# Fitting an antibody to a helical face of a DUF4160 protein

A helix, the chain end just beyond it and a few neighbouring residues make up the surface this antibody Fv covers. The target is a DUF4160 domain-containing protein from Alphaproteobacteria. Every structure and binding effect here is inferred by computation rather than observed.

Target sequence: MMTTVTQIGKIKISVYADDHNPPHFHVASPEAVAIVRIRDVVVIGGDEAHAHVKVAIEWAKRHRERIALVWIEMNG

Starting antibody: VH: EVQLLQSGAELVRPGALVKLSCKASGFSIDDIINHWVKQRPEQGLEWFGWITALLDLIIYDPKFQGKASITADTSSNTAYLQLSSLTSEDTAVYYCAGQLFGQHKIEYWGQGTSVTVSS VL: DVLMTQTPLSLPVSLGDQASISCRSSQSLLSSYGNNRLEWYLQKPGQSPKLLIYKASNRFSGVPDRFSGSGSGTDFTLKISRVEAEDLGVYYCFQSLHLPYTFGGGTKLEIK

This is the structural model for those sequences.
Amino acid sequence: MMTTVTQIGKIKISVYADDHNPPHFHVASPEAVAIVRIRDVVVIGGDEAHAHVKVAIEWAKRHRERIALVWIEMNG
Amino acid sequence: EVQLLQSGAELVRPGALVKLSCKASGFSIDDIINHWVKQRPEQGLEWFGWITALLDLIIYDPKFQGKASITADTSSNTAYLQLSSLTSEDTAVYYCAGQLFGQHKIEYWGQGTSVTVSS
Amino acid sequence: DVLMTQTPLSLPVSLGDQASISCRSSQSLLSSYGNNRLEWYLQKPGQSPKLLIYKASNRFSGVPDRFSGSGSGTDFTLKISRVEAEDLGVYYCFQSLHLPYTFGGGTKLEIK
């Protein structure tokens, strides 16, 4: 089960029901993927240096509460 | 052995501040959403906020922002509720309650803490 | 805020009767994942609330099978097939989909 929280052009920010500890979200685009810890918006896997991931991180820092609430709705 | 144990009854004056505690035993406070619920004398239940330390997120009912401050201390495995600028409207029993992640249910309830605001 | 309306406010019964309590919400409680975020709690005098039913129809562990929950969306029902003395108290419905979360006003189950 996956929910797309938002999409910025071709960059998707998504939350999955299959939760690995710690709570995290996924960034995916045609060019890059990353896994990001929700608590502090820190990349814990994937291509942190890619421009698409940096765009997603900037958005996520401003909308962390929204991502966390989606995660809670799915995994809470 | 799994429980939420709340601090003892409080008798306080209007305008004062009180801090209530809710200690988890048998599980980590990081494993729950910790809800807070108010019940005025002979009245129904009113949810007013929760905290999840794992996500570093606190949500309040807007009616309680400024009145209530919810915190958690993972090292002592304890959640806290601070009530400020107390009035007679704050006289109530305050419950902390726990929802394990992945369960979508509030299954653990503390025994409640009675707060009496006496002029 | 989602308004949760319980009926009746007071439900006098004889032991062994069937009891039925209604809860209606001002907004749908059906999540995008297909479950209703509606719970039922019982509060006995002098005690904390205790969970009976979650996701509208799932009986919590240790809750007798004479309790059943039903409904979807905005209209929910709790039934007790044969009331026992230990079932007396105040029943609350609770929604956990829309912030702020809200309780119904309660239904007092009491002896005639």

Numbering runs sequentially along each chain, without an antibody scheme. Each step is compared with the parent sequence, the best design up to that point.

## 1. Heavy-chain Q103G

Does heavy-chain Q103G affect how the antibody binds?

Prediction: It seems to, and binding improves.

In CDR-H3, glutamine and glycine both make a backbone hydrogen bond to target G76, so the contacts don't explain the gain. Glycine's flexibility may let the loop settle more comfortably. Q103G joins the parent sequence.

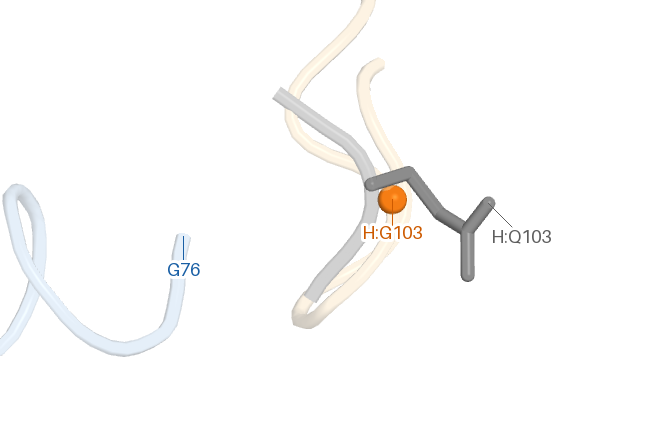
Heavy-chain Q103G beside target G76, with the old side chain gray, the new one orange and target residues blue. Only one of the repeated predictions is pictured each time, with dashes for its possible hydrogen bonds; the description keeps to bonds found in a majority of the models.

## 2. Heavy-chain A53P, L57F and G102T, light-chain S31P

Do heavy-chain A53P, L57F and G102T, with light-chain S31P, do anything to binding?

Prediction: Yes, they weaken it greatly.

In CDR-H2, P53 keeps its backbone bond to target R39, and F57 spreads from target E65 onto A68 and L69. But heavy-chain positions 102, 103 and 104 lose their backbone-to-backbone bonds with target G76, heavy-chain W50 leaves target L69, and light-chain P31 loses serine's faint touch on target E73. Threonine may constrain CDR-H3, though no substitution can be blamed individually. All are dropped.

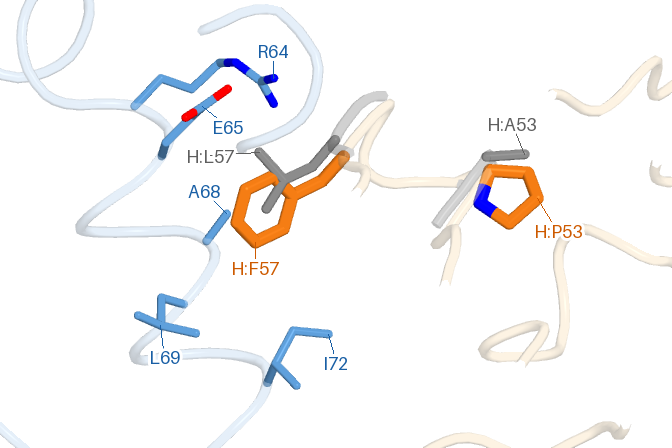
Heavy-chain L57F and A53P with target R64, E65, A68, L69 and I72.

## 3. Light-chain S32R

In the model, does light-chain S32R tighten or loosen the complex?

Prediction: It tightens the complex.

This CDR-L1 serine only grazes target E73. Arginine forms a salt bridge with it, while heavy-chain H104 gives up a side-chain bond to target G76. Either the positive charge or the longer reach could be helping. S32R is carried forward.

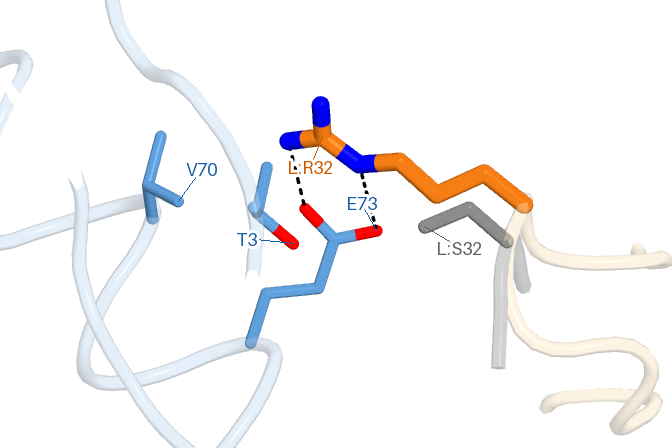
Light-chain S32R with target T3, V70 and E73.

## 4. Heavy-chain D56I, Q99L and F101S, light-chain S31G

Do heavy-chain D56I, Q99L and F101S, with light-chain S31G, push affinity up or down?

Prediction: Down.

Heavy-chain position 101 trades its ring against target W71 for a hydrogen bond to target N21, and L99 loses a marginal contact with target G76. Heavy-chain I56 and light-chain G31 behave like their predecessors. Some contacts appear elsewhere, but CDR-H2 loses backbone bonds to target R39 and its hold through W50 on target L69. Removing the ring is one plausible cost. The parent sequence stays.

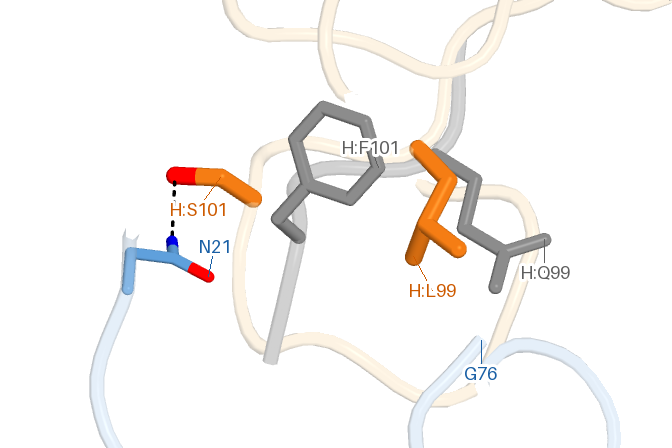
Heavy-chain F101S and Q99L with target N21 and G76, the old binder laid onto the new pose.

## 5. Heavy-chain L100Y and H104Y

Do heavy-chain L100Y and H104Y affect binding?

Prediction: They seem to, and binding weakens sharply.

In CDR-H3, Y100 only brushes target G76, as leucine does. Y104 keeps histidine's contacts with target M74 and G76 and adds N75. However, heavy-chain G103 loses its bond to target G76, and CDR-H2 slackens around target R39. The two bulky rings together may shift the loop. Neither is kept.

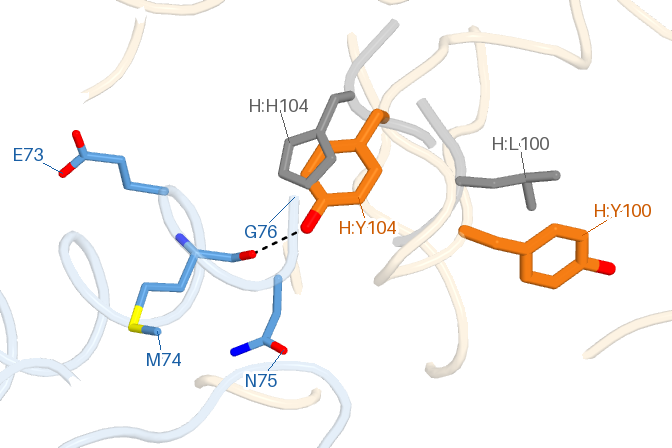
Heavy-chain H104Y and L100Y with target E73, M74, N75 and G76.

## 6. Heavy-chain L55E

Does heavy-chain L55E do anything to binding?

Prediction: Yes, it weakens it severely.

This CDR-H2 leucine nestles among target P23, I38, W71 and I72. Glutamate gains a salt bridge to target R64 and a bond to the R39 backbone, but abandons W71 and I72. Heavy-chain D56 and G103 lose contacts too. The new polar bonds probably cannot repay the cost of putting a charge into a greasy pocket. Leucine stays.

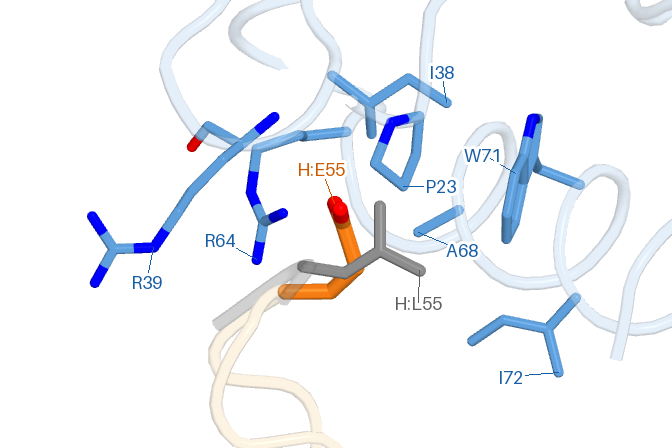
Heavy-chain L55E with target P23, I38, R39, R64, A68, W71 and I72.

## 7. Heavy-chain H104F

Does heavy-chain H104F tighten or loosen the modelled complex?

Prediction: Neither; it is about as tight as before.

Phenylalanine cannot make histidine's hydrogen bond to the target M74 backbone, but it lies against M74, N75 and G76 and keeps the backbone bond to G76. Packing may compensate. A larger ring alone seems tolerable here, although histidine remains in the parent sequence.

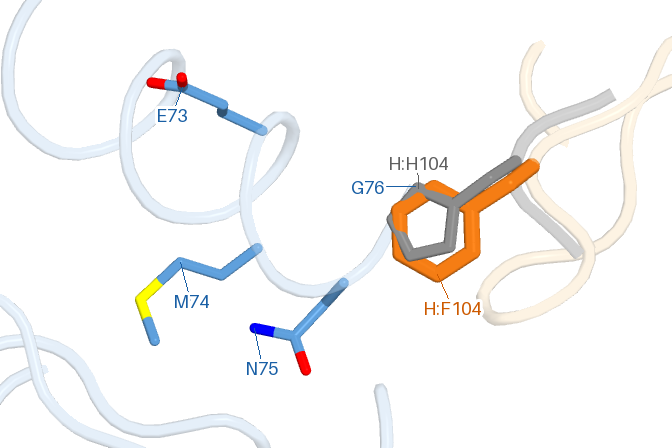
Heavy-chain H104F with target E73, M74, N75 and G76.

## 8. Heavy-chain D56L

Does heavy-chain D56L move affinity up or down?

Prediction: Neither direction, it seems.

Like aspartate, leucine rests against target R39 and bonds through the backbone to target R64. Despite these neighbouring arginines, the negative charge in CDR-H2 appears dispensable. The substitution is not adopted.

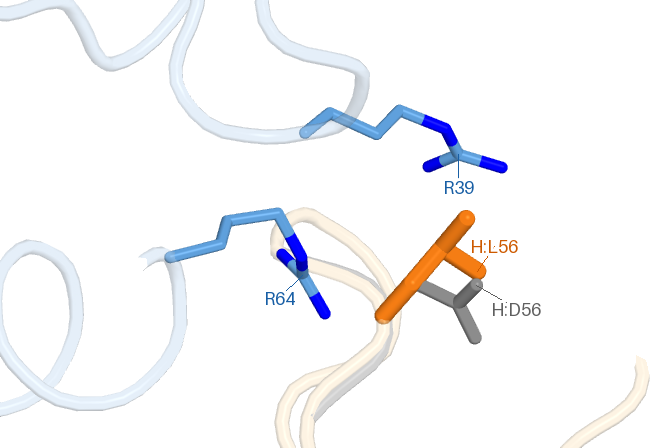
Heavy-chain D56L with target R39 and R64.

## 9. Light-chain R32L

Does light-chain R32L affect binding?

Prediction: It doesn't appear to.

The salt bridge to target E73 disappears, and leucine merely skims that residue. Charge pairing alone is therefore a doubtful explanation for step 3. Something both side chains offer over serine, perhaps size, may matter. Arginine stays.

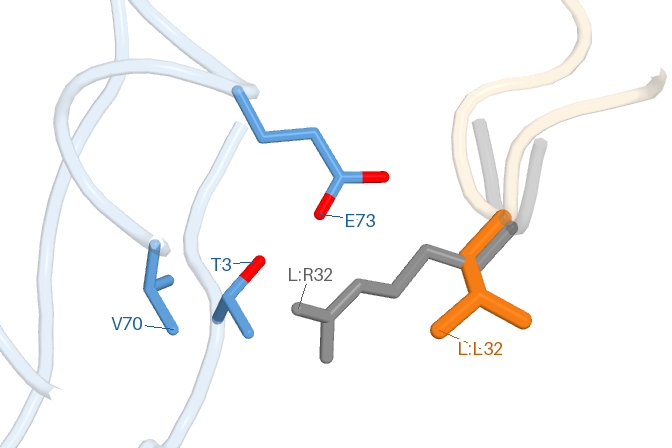
Light-chain R32L with target T3, V70 and E73.

## 10. Heavy-chain D56Y

Does heavy-chain D56Y do anything to binding?

Prediction: Not really, it's neutral.

Tyrosine preserves the contact with target R39 and the backbone bond to target R64. Heavy-chain A53 and L54 lose backbone bonds to R39 at no evident cost. Position 56 looks permissive, and aspartate remains.

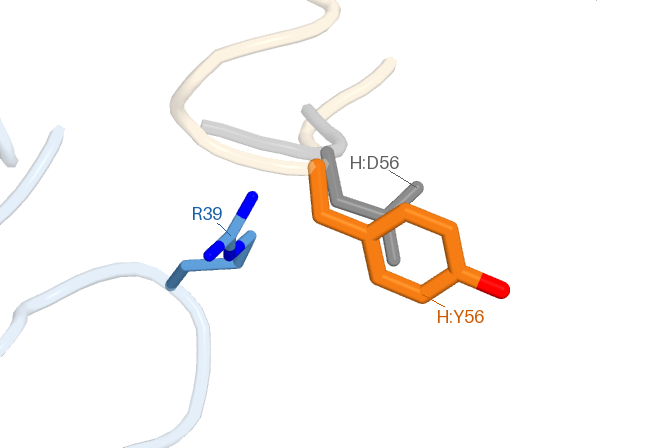
Heavy-chain D56Y beside target R39.

## 11. Heavy-chain D30T and light-chain Y33F

In the model, do heavy-chain D30T and light-chain Y33F tighten or loosen the complex?

Prediction: They tighten it.

Light-chain F33 keeps tyrosine's contacts with target M1, E73 and M74, and leans on target T3 instead of hydrogen bonding to it. Light-chain R32 now also lies against E73. A less polar ring may suit the methionines. Heavy-chain position 30, in CDR-H1, has no lasting target contact either way, but could act indirectly. Both are carried forward and share the credit.

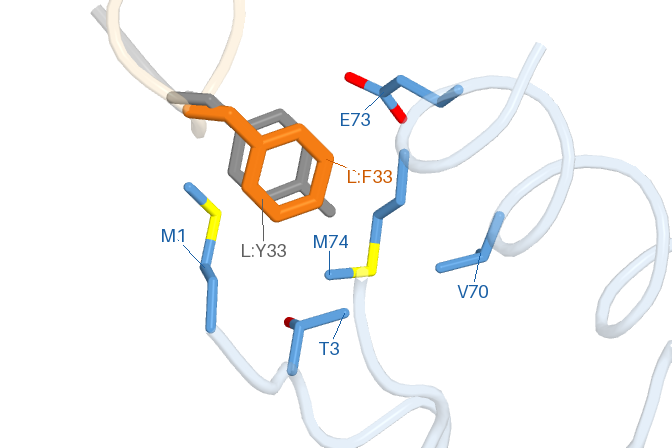
Light-chain Y33F with target M1, T3, V70, E73 and M74.

## 12. Heavy-chain I32V, L57V, L100R and F101Y

Do heavy-chain I32V, L57V, L100R and F101Y push affinity up or down?

Prediction: Up.

Y101 keeps the ring against target W71 and also reaches I72, as heavy-chain I33 now does. V57 draws back from target E65, R100 still just grazes target G76, and position 32 remains clear of the target. Fuller coverage of I72 may explain the gain, though no substitution is isolated. All four enter the parent sequence.

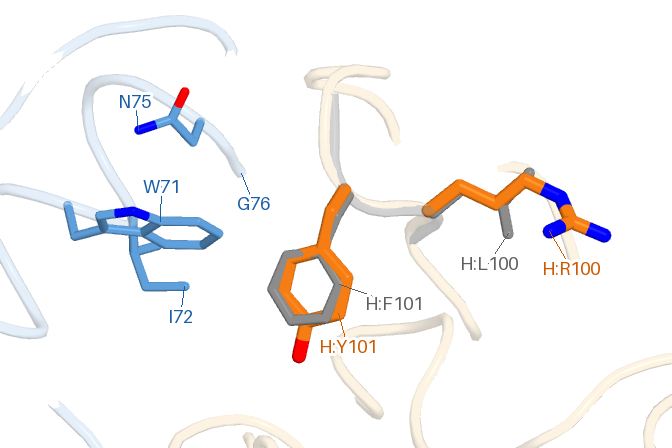
Heavy-chain F101Y and L100R with target W71, I72, N75 and G76.

## 13. Heavy-chain I33L

Does heavy-chain I33L affect binding?

Prediction: Apparently not.

Both versions of this CDR-H1 residue sit against target I72. They are equally large and hydrophobic, and their different branching seems unimportant. Isoleucine stays.

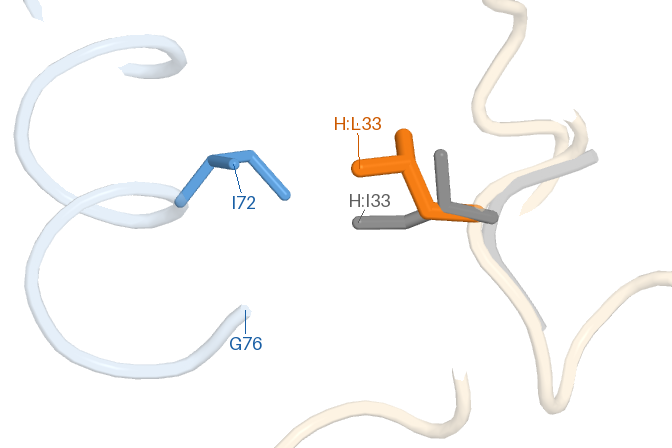
Heavy-chain I33L with target I72 and G76.

## 14. Light-chain S31N

Does light-chain S31N do anything to binding?

Prediction: No, it's essentially neutral.

Serine and asparagine are both polar, and each makes only glancing contact with target E73. Neighbouring light-chain R32 picks up target T3 without clear benefit. The parent sequence is unchanged.

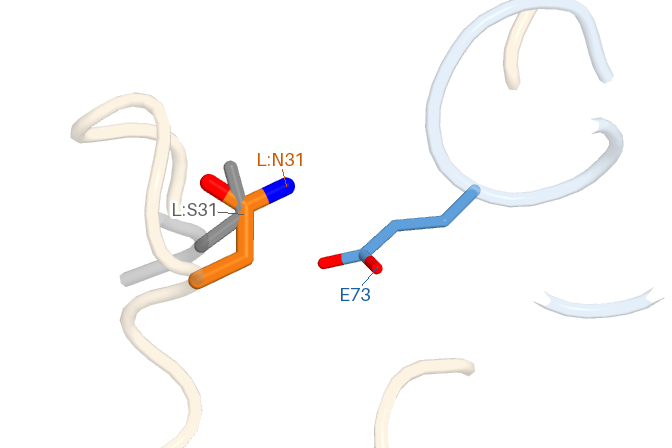
Light-chain S31N beside target E73.

## 15. Light-chain N36Q

Does light-chain N36Q tighten or loosen the modelled complex?

Prediction: Neither, to any clear degree.

Neither amide at this CDR-L1 position holds on to the target. Heavy-chain I33 and Y101 slip off target I72 without apparent penalty, which casts doubt on those contacts as the explanation for step 12. Asparagine remains.

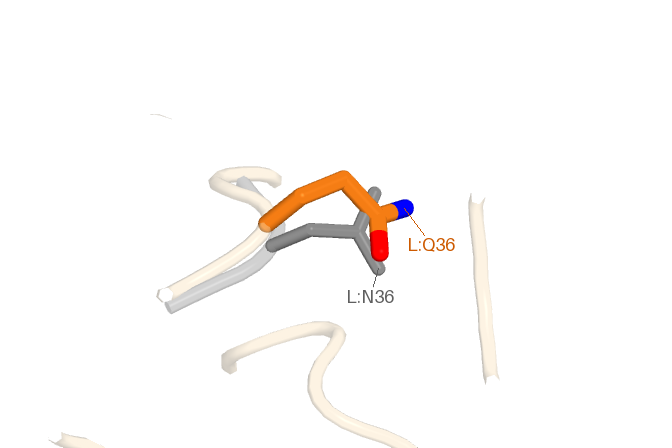
Light-chain N36Q, with no target residue close enough to draw.

## 16. Heavy-chain H104V and light-chain R37K

Do heavy-chain H104V and light-chain R37K move affinity up or down?

Prediction: Down, by a long way.

Valine keeps the backbone bond to target G76 but loses histidine's side-chain bonds and packing along M74 to G76. Lysine, though still positive, loses arginine's bond to the target E73 backbone. Heavy-chain G103 releases target G76, while I33 and Y101 leave target I72. Both substitutions probably loosen the grip on the target's tail, in unknown proportions. Neither is kept.

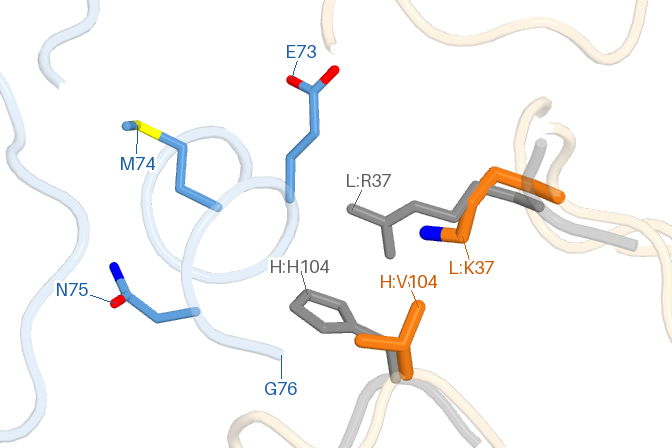
Heavy-chain H104V and light-chain R37K with target E73, M74, N75 and G76.

## The resulting design

The best design comes from step 12. It carries heavy-chain D30T, I32V, L57V, L100R, F101Y and Q103G, plus light-chain S32R and Y33F. It is predicted to bind far better than the starting antibody, with a confidently modelled interface.

Final antibody: VH: EVQLLQSGAELVRPGALVKLSCKASGFSITDVINHWVKQRPEQGLEWFGWITALLDVIIYDPKFQGKASITADTSSNTAYLQLSSLTSEDTAVYYCAGQRYGGHKIEYWGQGTSVTVSS VL: DVLMTQTPLSLPVSLGDQASISCRSSQSLLSRFGNNRLEWYLQKPGQSPKLLIYKASNRFSGVPDRFSGSGSGTDFTLKISRVEAEDLGVYYCFQSLHLPYTFGGGTKLEIK

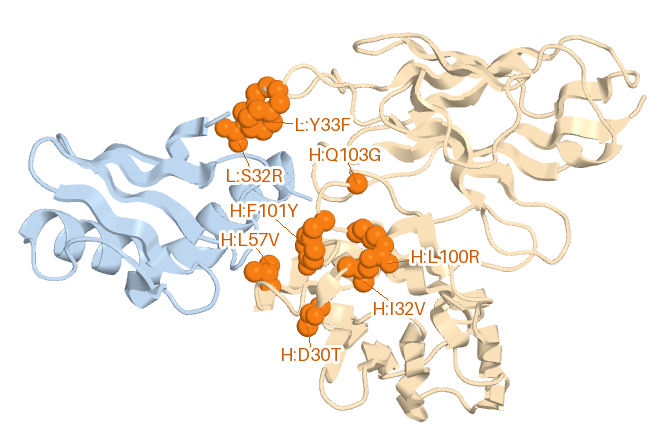
The whole final complex, with the target pale blue, the binder pale orange and side chains that differ from the start as orange spheres.

## What this target wants

The predictions favor hydrophobic cover for the target's helix and the pocket beside it. Heavy-chain L55 fills that pocket, and a ring at heavy-chain 101 meets target W71. Heavy-chain W50 and I59 and light-chain L99 cover target L69, though none is varied here.

At the target's tail, they favor glycines at heavy-chain 102 and 103 and histidine or phenylalanine at 104. On the light chain, the preferred design has arginine at 37 and phenylalanine at 33, with arginine or leucine serving at 32. Heavy-chain 56 accepts acidic, aliphatic or aromatic side chains.

The predictions argue against glutamate at heavy-chain 55, even with a salt bridge on offer, and against disturbing CDR-H3's backbone pairing. Every large predicted loss comes with a broken bond between heavy-chain G103 and target G76, whether as cause or symptom.